# Fitting a minibinder to a Metschnikowia cell wall protein

The target is a protein containing a hyphally regulated cell wall protein N-terminal domain, from the yeast Metschnikowia bicuspidata var. bicuspidata NRRL YB-4993.

Target sequence: MKFCSTIALLALISGSFASLGGGYFSIETVTGVQLKLFLSKLDKIIYAGEEISAYVIENGLVKAYLTMNANGRLVMAQGRDRNFLVDVSKGDLDGYLSHKENEIFCLRKTEVFVSDSGCQNALEVKIRFWKMFS

Starting design, a helical binder of 81 residues: MKELAELLRSDPGFVKRVRELIERYSGGNEEKYRRYSEIAEEMITSRPAYELYKRFPLPELIDRIIRVLDERLELLEEEEQ

Modelled complex:
């Protein structure tokens, strides 16, 4: 039996523990126009607003309380939707939120929806993560 | 970027509010106090904090930074329960 694998496994596990980060999400048009809007949280409601709220990303996953309801609206709820990811592999501060590998979201007034079938009567937006702390 | 952190460190209201948050969440635990202080320092020296400074006057920036720190520390405490 090869016992180098125990040490190699620990080294590989340590190498895969890299990405824990906290920060905020800003909202922009799909063409990059900044809307001065953020994913805001108030009383377990997620909305597009002027207030900045903290989110935590672990290995690309948005930790805790970012889910969607039956209509596809982003909400705070217990559990984790593993389809919400932020790609931080570029090593920059520019990570876009995606749901099922789709970075387009629909903004309708202050409500933000996943774009599974396109946006009807809503602005197409992208949601950028800005890492402020580890 | 270093200029913003120095402005924040020299603002007595900001420093007081940060200290009060860290004391509240650390609950007298010296290791938590040290860890939470490092998070606050990392936050005020971050590039995203500077990007916010481009868009908000300093008083509004301070309020937003304090809210983000508050929410971050709250999440950390929830994970320990």
């Amino acid at each position: 039996m090869k016992f180098c694998s125990t040490i190699a496994l620990l080294a590989l596990i340590s190498g895969s523990f890299a990405s824990l980060g906290g920060g905020y999400f800003s909202i922009e048009t799909v063409t990059g126009v900044q809307l001065k809007l953020f994913l805001s949280k108030l009383d377990k409601i997620i909305y597009a607003g002027e207030e900045i709220s903290a989110y935590v990303i672990e290995n690309g996953l948005v930790k805790a309380y970012l889910t969607m309801n039956a209509n596809g609206r982003l909400v705070m709820a217990q559990g984790r939707d593993r389809n919400f990811l932020v790609d931080v592999s570029k090593g920059d501060l520019d990570g876009y939120l995606s749901h099922k590998e789709n970075e387009i979201f629909c903004l309708r007034k202050t409500e933000v929806f996943v774009s599974d079938s396109g946006c009807q009567n809503a602005l197409e937006v992208k949601i950028r993560f800005w890492k402020m702390f580890s | 970027m270093k200029e913003l952190a120095e402005l924040l460190r020299s603002d007595p209201g900001f420093v007081k509010r940060v200290r009060e948050l860290i004391e509240r969440y650390s609950g007298g635990n010296e290791e938590k106090y040290r860890r939470y202080s490092e998070i606050a320092e990392e936050m005020i020296t971050s590039r995203p904090a500077y990007e916010l400074y481009k868009r908000f006057p300093l008083p509004e920036l301070i309020d937003r930074i304090i809210r983000v720190l508050d929410e971050r520390l709250e999440l950390l405490e929830e994970e320990e329960q």

The target's site combines strand residues Y24, F38, W130, M132 and F133 with loop residues I52, S53 and A54, bordered by the charged E50, E51 and K63. The binder meets it with helices 3, 4 and 5.

However plausible they look, all structures and binding effects here are computed, not measured. Each round makes one or more swaps in the parent sequence, the best design up to that point.

## Round 1

How are I39→F, E51→Q and R55→K together expected to affect binding?

Result: Binding is likely much impaired, so the parent stays. Binder E51 in helix 4 packs against target W130 in the parent, while binder I39 and R55 only graze target F133 and Q34. The variant has no reliable docked position, and the blame cannot be divided among the swaps.

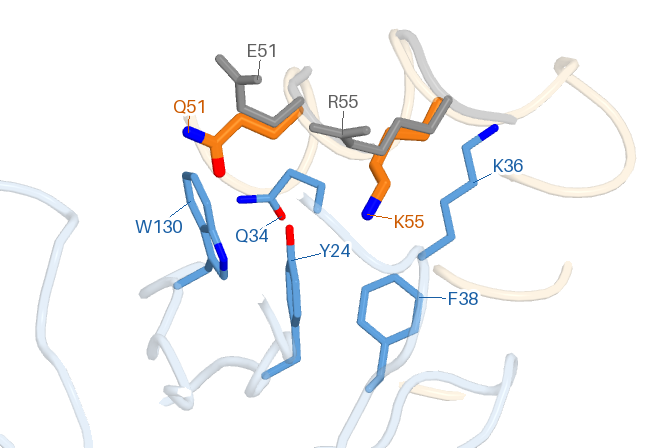
R55→K and E51→Q are overlaid on the parent pose near target Q34 and W130, with old side chains gray, new ones orange and target residues blue. Only one of the repeated predictions is pictured each time, with dashes for its possible hydrogen bonds; the description keeps to bonds found in a majority of the models.

## Round 2

Is the R64→F variant predicted to bind more strongly or more weakly?

Result: Neither; it is about equal, and the parent stays. Binder R64 in helix 5 hydrogen-bonds to the target's E50 backbone and lies against its I52. Phenylalanine gives up that bond but spreads across target Y24, I52, S53, A54 and M132. Other contacts shift too, and the gains appear to offset the losses.

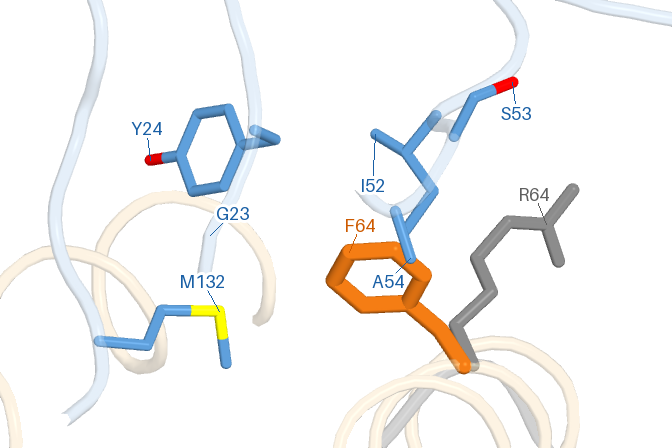
R64→F is shown by target Y24, I52 and M132, with the old binder overlaid on the new pose.

## Round 3

Does P48→F leave binding intact in the prediction?

Result: No, predicted binding suffers severely, and the swap is dropped. Binder P48, early in helix 4, nestles among target Y24, W130, K131 and M132. With phenylalanine, no convincing complex forms, which suggests the space is too tight for a large ring.

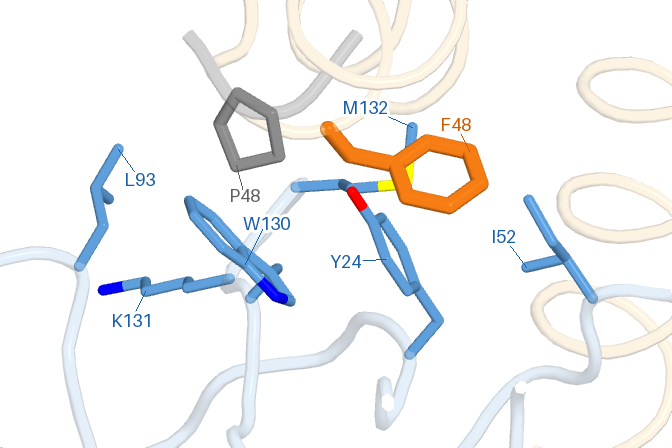
P48→F is overlaid on the parent pose among target Y24, W130, K131 and M132.

## Round 4

Is E79→R an affinity-gaining swap in the model?

Result: No, it reduces predicted affinity, so E79 stays. This glutamate, late in the binder's helix 5, forms a salt bridge with target K63. Arginine would set two positive charges together, a plausible reason why the variant's placement becomes uncertain.

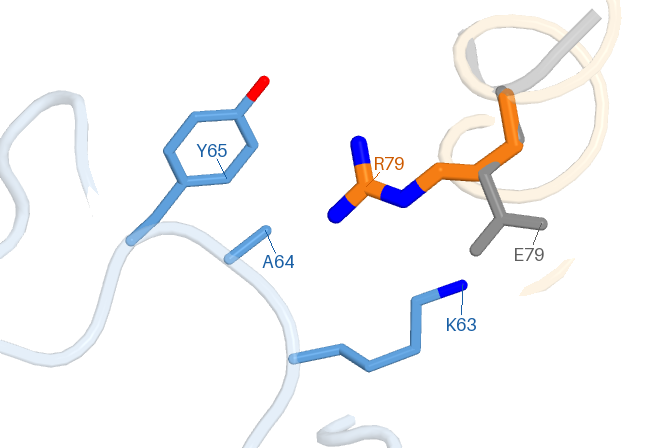
E79→R is overlaid on the parent pose beside target K63.

## Round 5

What is the expected binding outcome of R55→P relative to the parent sequence?

Result: Binding is likely impaired, and the parent is kept. Binder R55 only brushes target Q34, so lost contact hardly explains why the variant fails to dock reliably. Proline lacks a backbone amide hydrogen and may distort the end of helix 4.

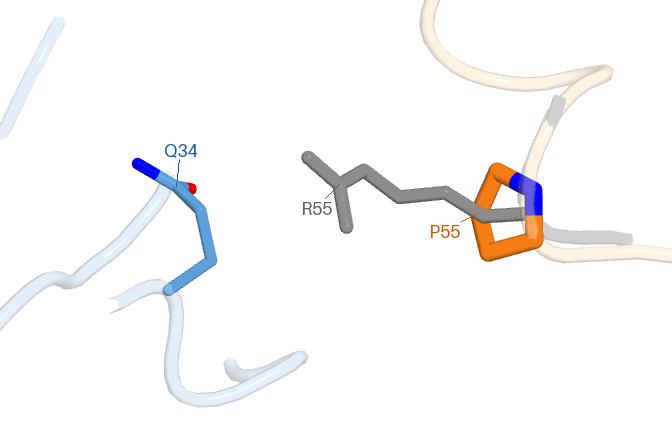
R55→P is overlaid on the parent pose near target Q34.

## Round 6

With K2→E, R55→Q and V68→I, is predicted binding stronger or weaker?

Result: It is stronger, and this variant becomes the parent sequence. In the binder's helix 5, the slightly larger I68 keeps valine's contacts with target I52 and F133 and also reaches M132, a good match for this hydrophobic patch. Binder Q55 gains a backbone hydrogen bond to target K36, while position 2 makes no lasting contact before or after. No single swap can claim the gain.

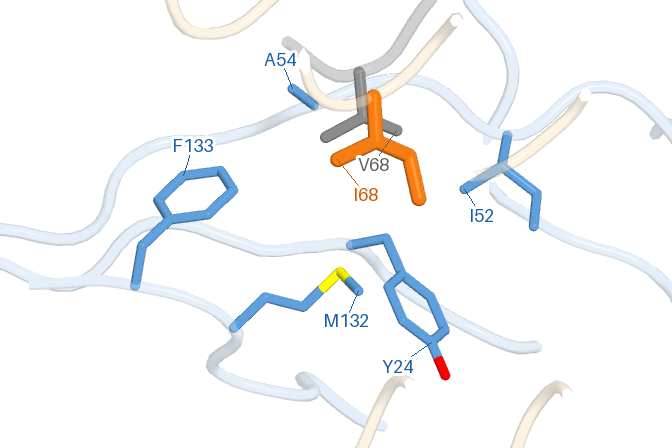
V68→I is shown among target I52, M132 and F133.

## Round 7

Does R64→F leave modelled binding intact in this parent?

Result: No, predicted binding is impaired, so R64 stays. The hydrogen bond to the target's E50 backbone goes again, but now phenylalanine touches only target I52. Binder I39, M43 and Q55 also lose their contacts with target F133, M132 and K36, respectively. A swap that is neutral in one sequence can evidently be costly in a close relative.

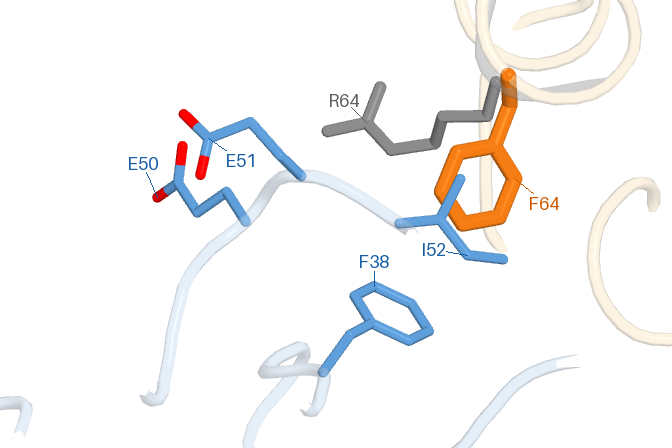
R64→F is shown beside target E50 and I52.

## Round 8

Is E42→L predicted to gain affinity?

Result: No, predicted affinity falls sharply, and the swap is discarded. Binder E42 in helix 3 rests on target F133 and hydrogen-bonds to both the backbone and the side chain of target S134. Leucine cannot make those bonds, which probably explains why no dependable complex emerges.

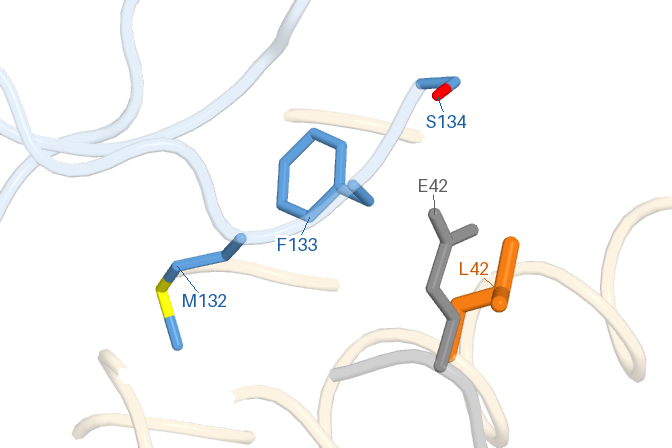
E42→L is shown next to target F133 and S134.

## Round 9

How is R67→M expected to compare with the parent sequence?

Result: Binding is likely far poorer, so the parent stands. Binder R67 in helix 5 only skims target K41, E51, I52 and S53, yet the methionine variant finds no trustworthy position. Such light contacts do not explain the drop. Charge may matter, since R67 pairs with target E51 in the starting design.

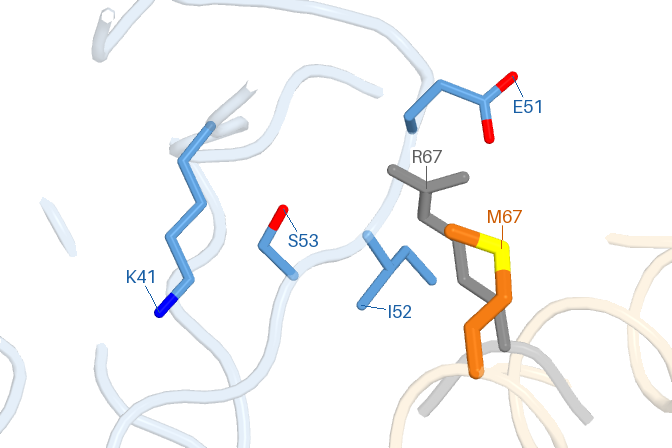
R67→M is shown near target K41, E51, I52 and S53.

## Round 10

Which word fits the predicted binding of L75→E: stronger or weaker?

Result: Stronger, and E75 is carried forward. Binder L75 in helix 5 grazes target A54 and V56, and glutamate grazes only V56. Elsewhere, binder R67 settles against target I52, and binder I68 against target S53 and A54. Binder I39 leaves target F133, and binder R72 loses its bond to the target's S134 backbone. The benefit may be indirect, through a reseating of helix 5.

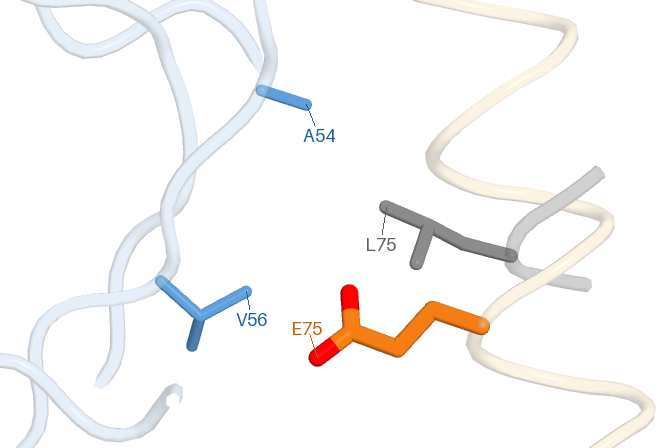
L75→E is shown beside target A54 and V56.

## Round 11

Is binding predicted to remain intact after E38→K?

Result: No, it is predicted to weaken, and E38 stays. In the parent, this residue of binder helix 3 touches target S5, whereas lysine has no persistent partner. A salt bridge appears between binder R67 and target E51 without rescuing the variant. The lost contact or the reversed charge could be responsible.

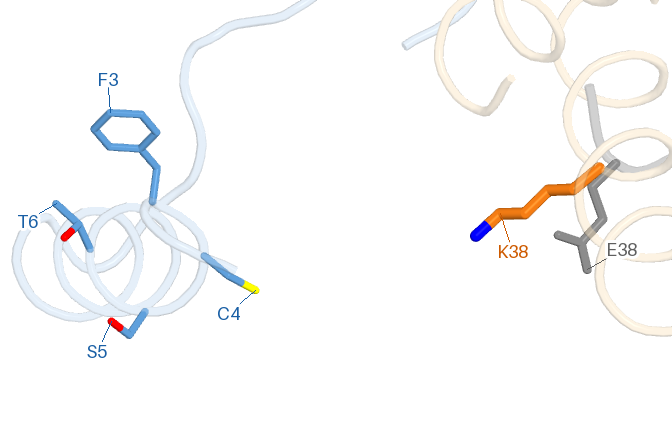
E38→K is shown near target C4, S5 and T6.

## Round 12

Do R34→G, P48→R and R72→K together raise predicted affinity?

Result: No, they reduce it greatly, and none is kept. Binder R34 has no stable target contact, binder R72 lies on target F133, and binder P48 fills the recess by target Y24 and W130. The variant does not dock convincingly. Crowding at position 48 would echo round 3, but glycine may also loosen helix 3, and the effects cannot be separated.

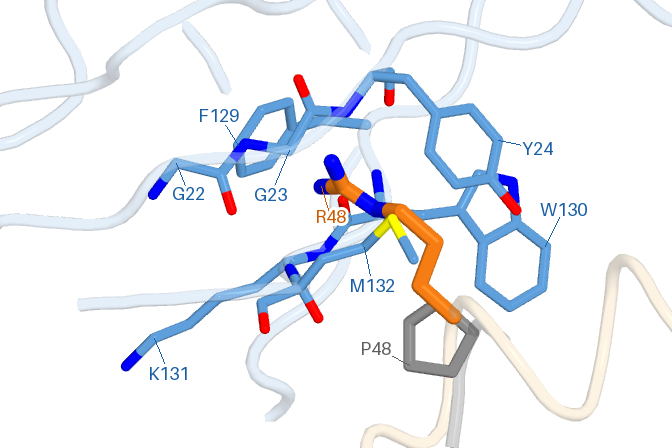
P48→R is overlaid on the parent pose among target Y24, W130 and M132.

## Round 13

What binding outcome is expected from E38→I, E51→F and R64→I?

Result: Binding is likely much worse, so the parent remains. Binder I38 trades contact with target S5 for a faint touch on C4, and binder F51 keeps the contact with target W130. Binder I64 holds target I52 but loses F38 and the bond to the E50 backbone. Binder L52 and R67 shed contacts too. These losses seem to outweigh the gains, which include a salt bridge from binder E75 to target K63.

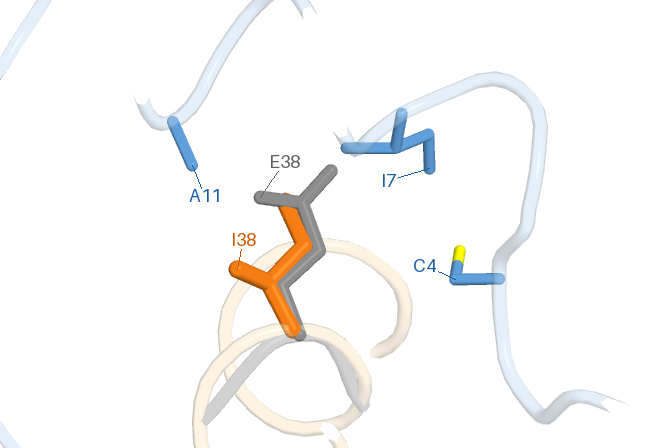
E38→I is shown near target C4, I7 and A11, with the old binder overlaid on the new pose.

## Round 14

Do S37→Y, L52→A and E71→K make predicted binding stronger or weaker?

Result: Much weaker, with no credible docked arrangement, so all are dropped. Binder L52 in helix 4 packs against target Y24, F38 and I52, and alanine would likely leave a gap. Binder E71 lies on target S53 and bonds to the A54 backbone, a role ill suited to lysine. Binder S37 has no lasting contact. Either interface swap could account for the loss.

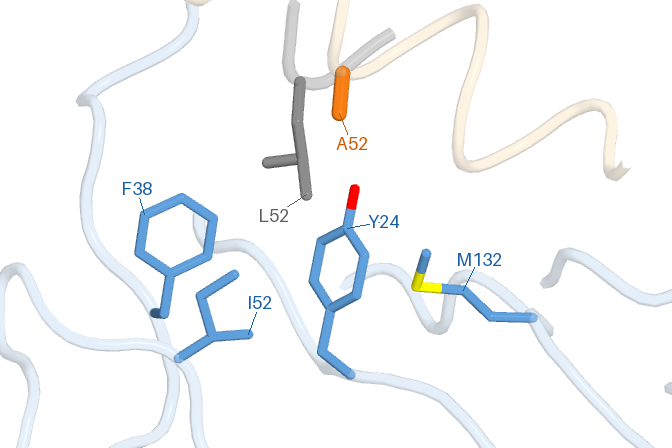
L52→A is shown among target Y24, F38 and I52.

## Round 15

Do I22→R, S37→Y and R64→Y leave modelled binding intact?

Result: No, predicted binding is badly impaired, and the parent holds. Binder positions 22 and 37 have no steady hold on the target before or after, though I22→R could disturb the binder's fold. Binder Y64 lies on target E51 and I52 but gives up F38 and the E50 backbone bond. Binder R67 and I68 also lose contacts. The variant does not isolate a cause.

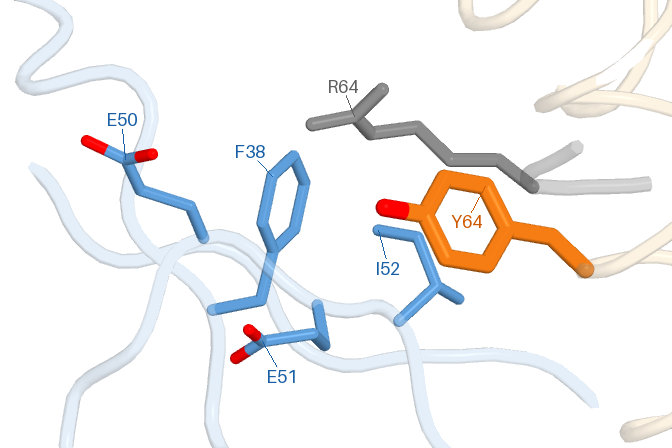
R64→Y is shown beside target F38, E50, E51 and I52.

## Round 16

Does L52→F bring a predicted gain in affinity?

Result: No, predicted affinity drops steeply, so L52 stays. The binder's leucine fits between target Y24, F38 and I52, while the phenylalanine variant cannot be placed with confidence. Both side chains are hydrophobic, so size and shape seem to decide the fit.

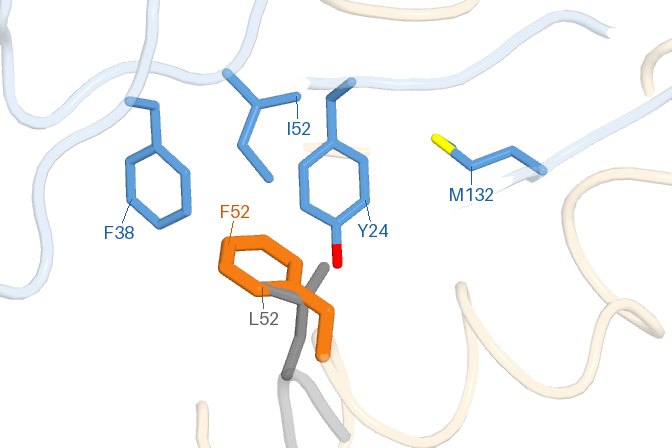
L52→F is shown among target Y24, F38, I52 and M132.

## Round 17

How are R34→M, E38→L and P48→L expected to fare against the parent sequence?

Result: Binding is likely severely impaired, and the parent is retained. The variant yields no reliable complex. Binder R34 has no contact to lose, binder E38 touches target S5, and binder P48 sits against target Y24, W130, K131 and M132. Excess bulk at position 48 is again a suspect, although the other swaps may contribute.

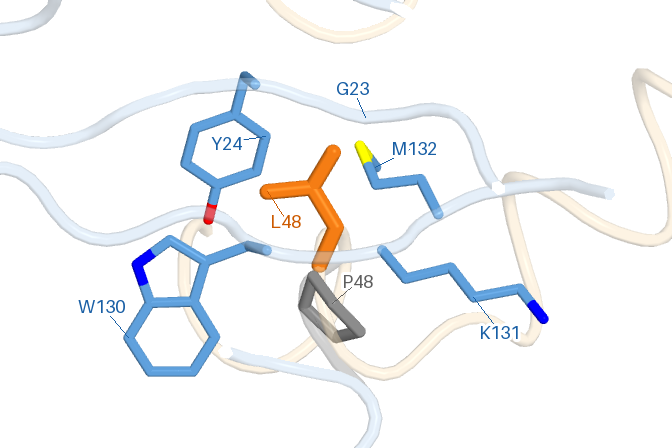
P48→L is overlaid on the parent pose among target Y24, W130 and M132.

## Round 18

Is the P48→A variant's predicted binding stronger or weaker?

Result: Stronger, and the swap is kept. Binder A48 retains proline's packing against target Y24, W130 and M132, gives up K131, and gains a backbone hydrogen bond to Y24. A small side chain probably lets helix 4 sit close, consistent with the poor showing of every variant carrying a larger residue here.

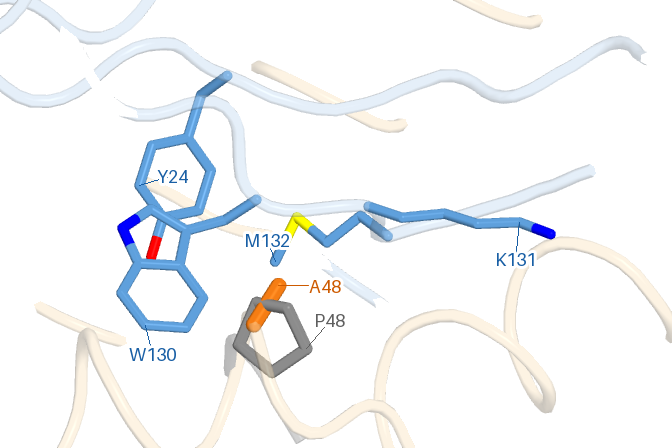
P48→A is shown among target Y24, W130, K131 and M132.

## The resulting design

The best design overall carries K2→E, P48→A, R55→Q, V68→I and L75→E. It is predicted to bind far better than the starting design, and its interface is modelled with confidence.

Final sequence: MEELAELLRSDPGFVKRVRELIERYSGGNEEKYRRYSEIAEEMITSRAAYELYKQFPLPELIDRIIRILDERLEELEEEEQ

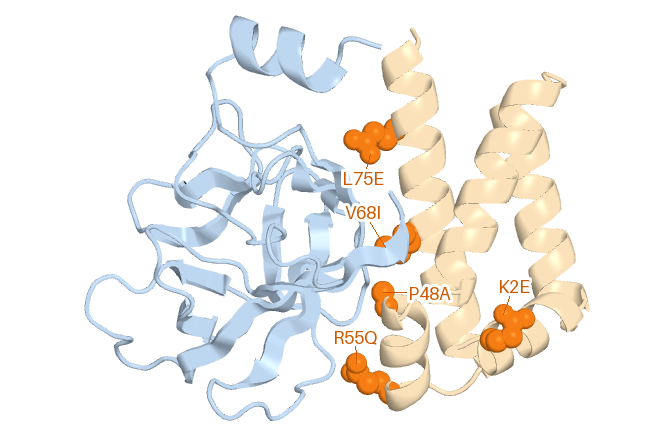
The whole final complex shows the target in pale blue and the binder in pale orange, with side chains that differ from the start as orange spheres.

## What does this target want from a binder?

The predictions favor a closely fitted hydrophobic center. Binder position 48 does best with a small alanine against target Y24, W130 and M132, and position 52 with leucine against target Y24, F38 and I52. Isoleucine at 68 spans target I52, M132 and F133, though it is tested only alongside Q55 and E2.

Around that center, the predictions favor polar side chains. Binder E42 bonds to target S134, binder R64 and R67 to the backbone of target E50 and I52, and binder E71 to the backbone of target A54. Binder E79 pairs with target K63, and glutamate is preferred to leucine at binder position 75.

The modelled outcomes argue against bulk at binder position 48, phenylalanine at 52, proline at 55, and positive charge at 38 or 79. They also discourage trading E42, R64 or R67 for hydrophobic residues, which at best breaks even.